# Tuning an antibody Fv against a Bacteroidota DNA-binding protein

The target is a DNA-binding protein from Bacteroidota, or possibly one domain of it.

Target sequence: MNENITKDDLRQFRMTLLNDIIELLKDNATDKKQKIEALDWLRSRAIRRMMDISPATLQNLRVAGKIRYKKVLGSYYYKYADIQKLFQD

Starting antibody Fv: VH: QVQLQQSGAEVKKPGESLKISCKGSGYTLTYYSFGWVRQMPGKGLEWMGIIYPNLDLTRYSPSFQGQVTISADKSISTAYMQWSSLKASDTAMYYCARQPWGRGPGKKKKDGDKDNIWGQGTMVTVSS VL: DIQMTQSPSTLSASVGDRVTITCRASQSIDSDLAWYQQKPGKAPKLLIYQASNLQSGVPSRFSGSESGTEFTLTISSLQPDDFATYYCQQDYTDPYTFGQGTKLEIK

The site is mostly helical. It runs from target R48 to K66, taking in a short loop at D52, I53 and S54, and extends to Y80, L86 and F87 near the C-terminus. Nothing here has been tested in an assay: all structures and effects on binding are a model's predictions.

Antibody residues are marked heavy or light and numbered sequentially along each chain. Each step alters the parent, meaning the best design so far, and is compared with it.

## The heavy-chain loops near target F87 and T57

Q: Step 1 makes heavy Y31I in CDR-H1. What follows when this tyrosine becomes isoleucine?

A: The variant is expected to bind about as well as the parent, which stays. The tyrosine lies against target F87 and hydrogen-bonds to its backbone. Isoleucine keeps the nonpolar contact but cannot make that bond, and light T93 also loses its hydrogen bond to target Q59. Covering F87 seems to matter more than supplying a hydroxyl.

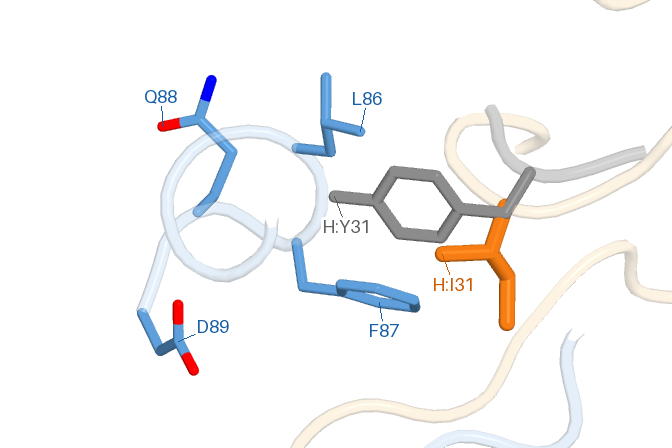
Heavy Y31I, with the old side chain in gray, the new one in orange, and target L86, F87, Q88 and D89 in blue. The close-ups each come from a single predicted structure, whose polar contacts are dashed; a bond that most other predictions lack is treated as absent in the text.

Q: Step 2 is heavy G104S, in CDR-H3. How does the design respond to a small polar side chain here?

A: By the model, it is no more or less likely to bind, and the change is dropped. Glycine only grazes target F87, whereas serine rests against it. That extra contact is apparently worth little by itself.

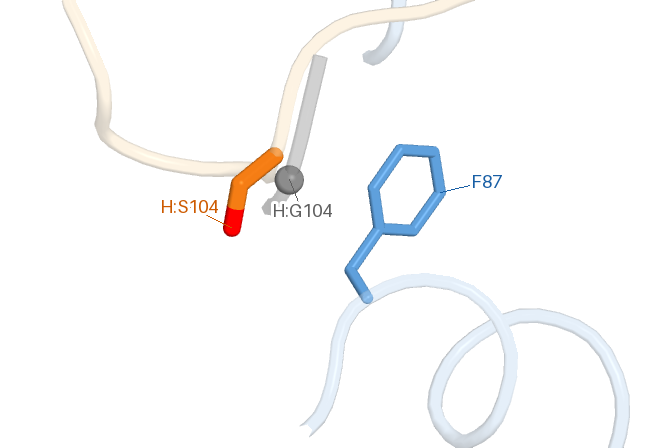
Heavy G104S beside target F87.

Q: In step 3, heavy Y52S shortens a CDR-H2 side chain but keeps a hydroxyl. What is the effect?

A: A weaker binder is expected, so the parent is retained. The tyrosine both packs against and hydrogen-bonds to target T57 and N60. The serine variant cannot be placed reliably, leaving its contacts unknown. Serine is probably too short to reach those partners, and it has no ring to cover the helix surface.

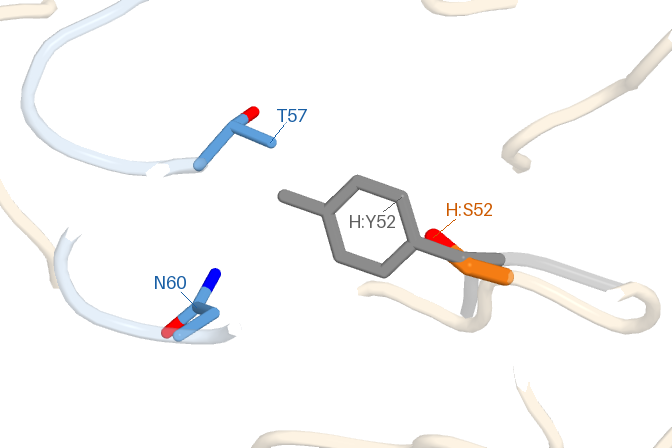
Heavy Y52S with target T57 and N60, the variant overlaid on the earlier design's pose.

Q: Step 4 returns to the CDR-H3 glycine with heavy G104P. What does proline do?

A: It makes the design more likely to bind, by the model, and this variant becomes the parent. Proline sits against target F87, which glycine scarcely reaches. Serine made that contact too, so contact alone is an unlikely explanation. Proline's nonpolar ring may suit phenylalanine better, and its restricted backbone, next to heavy P105, may hold the loop in a useful shape.

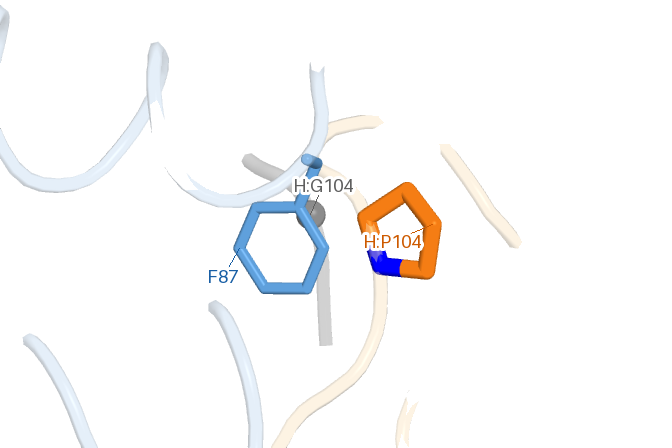
Heavy G104P and target F87, with the old binder overlaid on the new pose.

## CDR-L3, CDR-H3 and their neighbours

Q: Step 5, light D91Q, replaces an acid in CDR-L3 with a neutral amide. How does it fare?

A: The variant is expected to be a stronger binder and takes over as parent. Both side chains merely brush target A56, so direct contact does not explain the gain. Elsewhere, heavy L57 now meets target L61, and heavy W101 meets target I53. Removing the charge may let the loops settle more closely onto these hydrophobic residues.

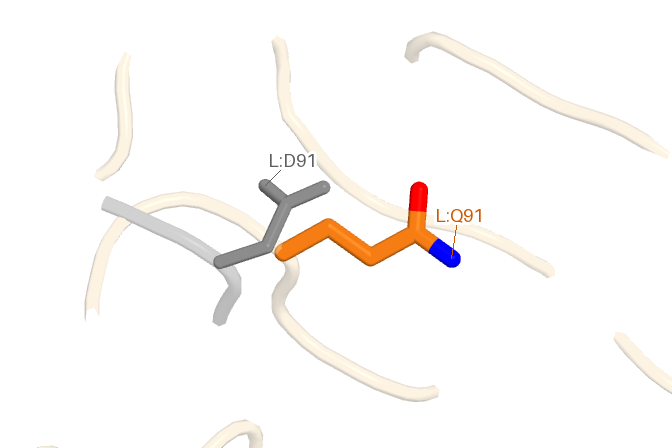
Light D91Q, with no target residue near enough to be drawn.

Q: Step 6 combines heavy K109Y and heavy K114R, both in CDR-H3. What does the pair do?

A: Together they make binding more likely, by the model, and both are carried forward. Heavy K109, which began in a salt bridge with target D52, hardly reaches it in this parent. Tyrosine lies against D52 and hydrogen-bonds to it. Heavy position 114 has no lasting target contact as either lysine or arginine.

Nearby, heavy R103 gives up its salt bridge with D52, regains a hydrogen bond to the target M50 backbone and packs against M51. The tyrosine offers the more visible explanation, but neither change is tested alone, so the credit belongs to the pair.

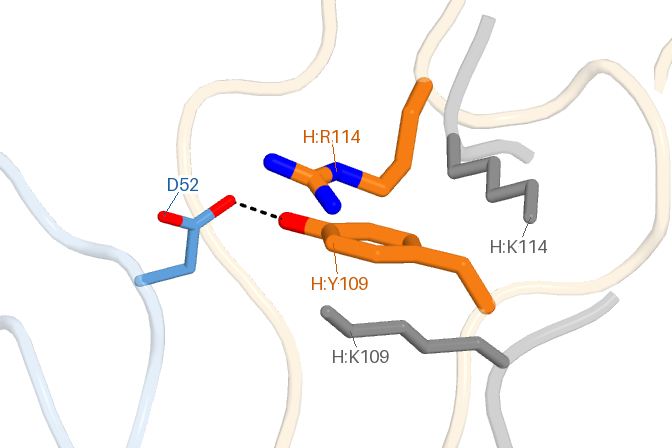
Heavy K109Y and heavy K114R, shown with target D52.

Q: Step 7 pairs heavy L57T in CDR-H2 with heavy P104H in CDR-H3. What is the result?

A: This design is expected to be a much weaker binder and is set aside. In the parent, the leucine covers target N60 and L61, and the proline covers F87. No trustworthy pose emerges for the variant. Threonine offers less nonpolar surface, while histidine is bulkier, more polar and less restrictive of the backbone than proline. Either change, or both, could be responsible.

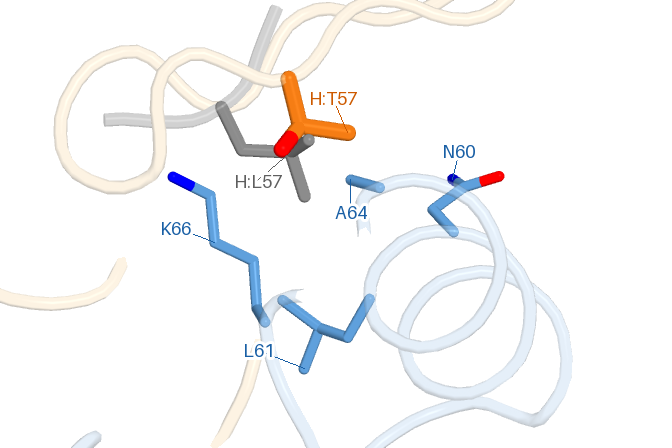
Heavy L57T among target N60, L61, A64 and K66.

Q: Step 8 puts an aromatic ring into CDR-H3 with heavy G102Y. How does the interface take it?

A: Binding becomes far less likely, by the model, and the glycine stays. It lies just within reach of target M51, D52, I53 and F87, and the tyrosine variant has no dependable placement. Being near so many residues may mean there is no room for a ring. The loop may also need a backbone turn that glycine makes most easily.

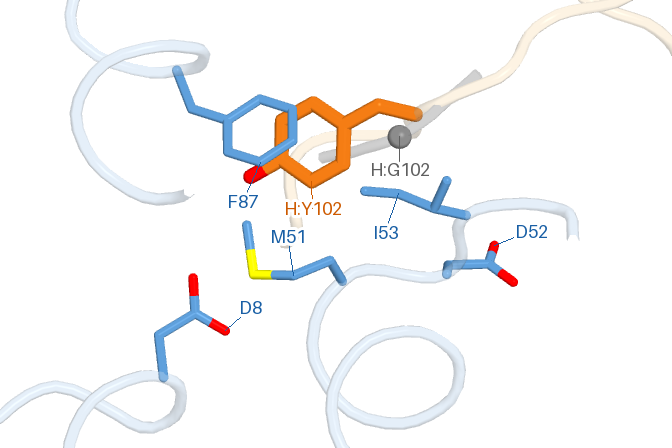
Heavy G102Y with target D8, M51, D52, I53 and F87.

## The light-chain edge

Q: Step 9 adds a negative charge to CDR-L1 through light S31D. What happens?

A: Expected binding is essentially unchanged, and so is the parent. The neighbouring light D32 forms a salt bridge with target R48, so another acid might seem useful. However, neither serine nor aspartate at light position 31 holds a steady contact with the target, which probably leaves the charge without a partner.

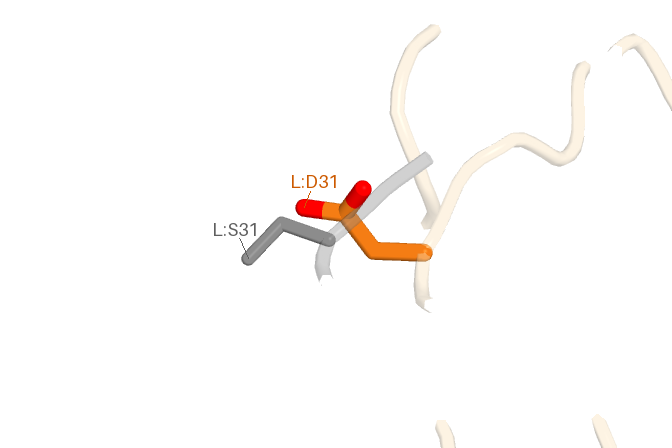
Light S31D, with no target residue close enough to show.

Q: Step 10 exchanges one ring for another in CDR-L3, as light Y92H. What comes of it?

A: The model finds the variant about as likely to bind, and it is not adopted. Light Y92 lay against target P55 in the starting design, but in this parent it only skims A56 and Q59, as does histidine. Light T93 loses its hydrogen bond to Q59, again with no evident cost.

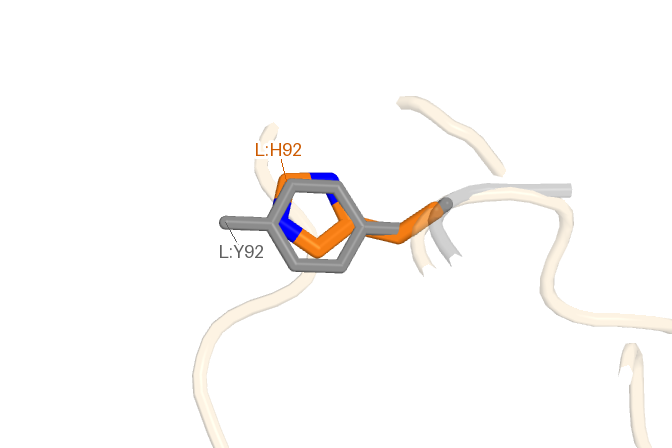
Light Y92H, drawn without target residues because none is near enough.

## The contacts around target L86, F87 and P55

Q: Step 11, heavy Y31F, removes just the hydroxyl from the CDR-H1 tyrosine. What is the outcome?

A: An equally strong binder, more or less, is expected, and the parent keeps its tyrosine. Phenylalanine preserves the packing on target F87 and loses the hydrogen bond to its backbone. This agrees with the isoleucine result and is a cleaner indication that the bond is dispensable.

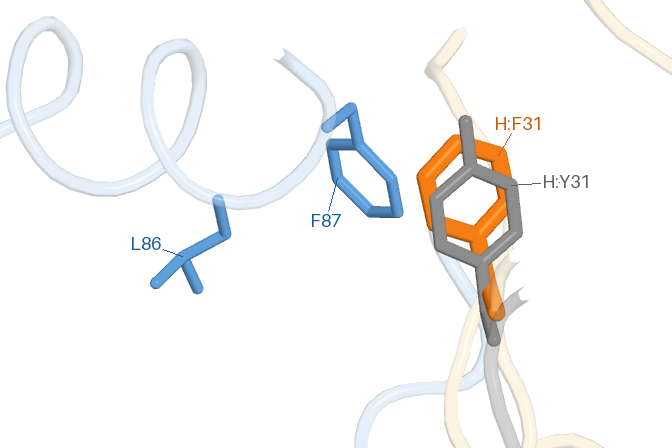
Heavy Y31F next to target L86 and F87.

Q: Step 12 enlarges a CDR-H2 side chain with heavy L55Y. How does it compare?

A: The variant is far less likely to bind, by the model, and is discarded. The leucine touches target L86, and its backbone hydrogen-bonds to target K66. Tyrosine packs against L61 and L86 and bonds to the L86 backbone, but the K66 bond disappears. Heavy L57 also picks up target A64, and heavy W101 picks up T57.

The ring may shift CDR-H2 away from its hold on K66, though the contacts do not readily account for so large a drop. Added contacts need not mean a better fit.

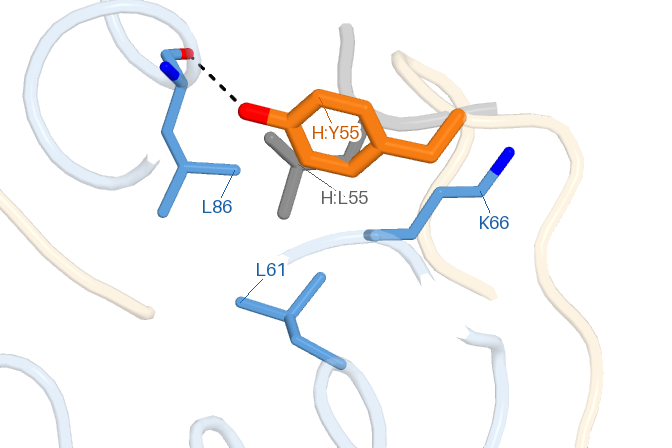
Heavy L55Y with target L61, K66 and L86.

Q: Step 13 tries a positive charge in CDR-H1, with heavy Y31K. What does lysine do here?

A: A much weaker binder is expected, so the change goes no further. Lysine still lies against target F87 and lacks the backbone hydrogen bond, just like the tolerated isoleucine and phenylalanine. The likelier cause is therefore its charge or flexibility beside a nonpolar ring.

The interface also rearranges. Heavy W101 loses target I53, while heavy P105 gains Y80 and Q84, and light Y92 gains P55.

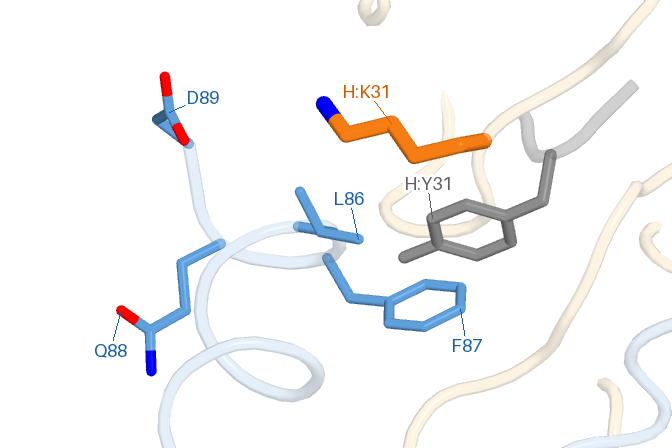
Heavy Y31K beside target L86, F87, Q88 and D89.

Q: In step 14, heavy R103F replaces a CDR-H3 arginine with an aromatic residue. What follows?

A: By the model, binding is much less likely, and the arginine remains. It hydrogen-bonds to the target M50 backbone, pairs its own backbone with that of M51, and lies along M51 and D52. The phenylalanine variant yields no reliable pose. Its side chain cannot donate a hydrogen bond or complement the acidic D52, so the loop plausibly loses an anchor.

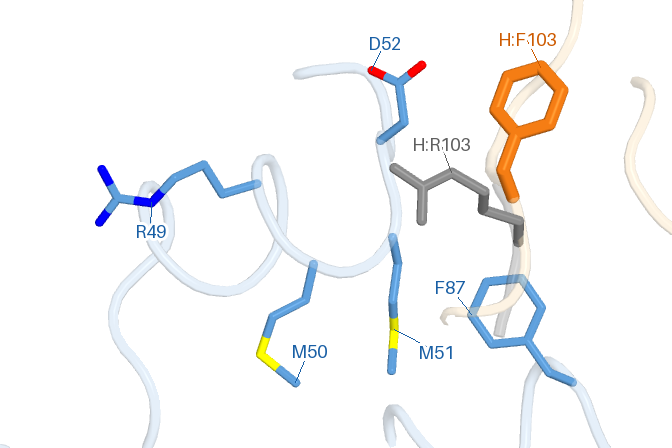
Heavy R103F with target R49, M50, M51, D52 and F87.

Q: Step 15 makes light Y92R in CDR-L3. What does a positive charge do at this position?

A: It leaves expected binding about where it was, and the parent stands. Tyrosine makes glancing contact with target A56 and Q59, and arginine with P55 and A56. Since tyrosine, histidine and arginine fare alike, this side chain seems to contribute little.

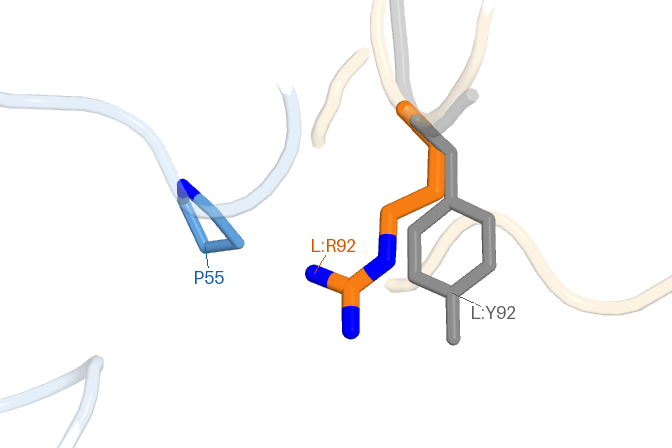
Light Y92R near target P55.

## The resulting interface

The best design comes from step 6 and carries heavy G104P, heavy K109Y, heavy K114R and light D91Q. It is expected to be a much stronger binder than the starting Fv, though its modelled interface is only moderately confident.

Final sequence: VH: QVQLQQSGAEVKKPGESLKISCKGSGYTLTYYSFGWVRQMPGKGLEWMGIIYPNLDLTRYSPSFQGQVTISADKSISTAYMQWSSLKASDTAMYYCARQPWGRPPGKKYKDGDRDNIWGQGTMVTVSS VL: DIQMTQSPSTLSASVGDRVTITCRASQSIDSDLAWYQQKPGKAPKLLIYQASNLQSGVPSRFSGSESGTEFTLTISSLQPDDFATYYCQQQYTDPYTFGQGTKLEIK

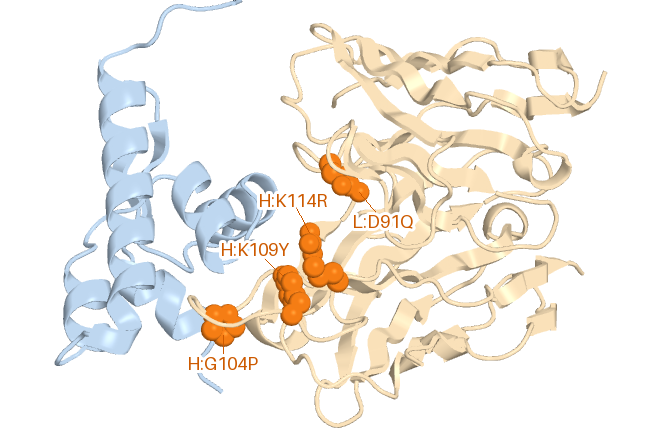
The whole final complex, with the target in pale blue, the binder in pale orange, and side chains that differ from the start as orange spheres.

## What this target wants from a binder

The predictions favor nonpolar cover over target I53, L61, L86 and F87. Heavy W101 spans much of this patch, helped by proline at heavy 104, leucines at heavy 55 and 57, and an uncharged hydrophobic side chain at heavy 31. Heavy 52 favors tyrosine over serine against target T57.

At target M50 to D52, they favor arginine at heavy 103 for hydrogen bonding, glycine at heavy 102, and tyrosine at heavy 109, tested only alongside heavy K114R. On the light chain, glutamine is preferred to aspartate at position 91, while positions 31 and 92 tolerate the changes tried. Light D32 pairs with target R48, and light D94 and Y96 hydrogen-bond to N60, though none of these is varied.

The predictions argue against lysine at heavy 31, serine at heavy 52, the aromatic replacements tried at heavy 55, 102 and 103, and heavy L57T combined with heavy P104H.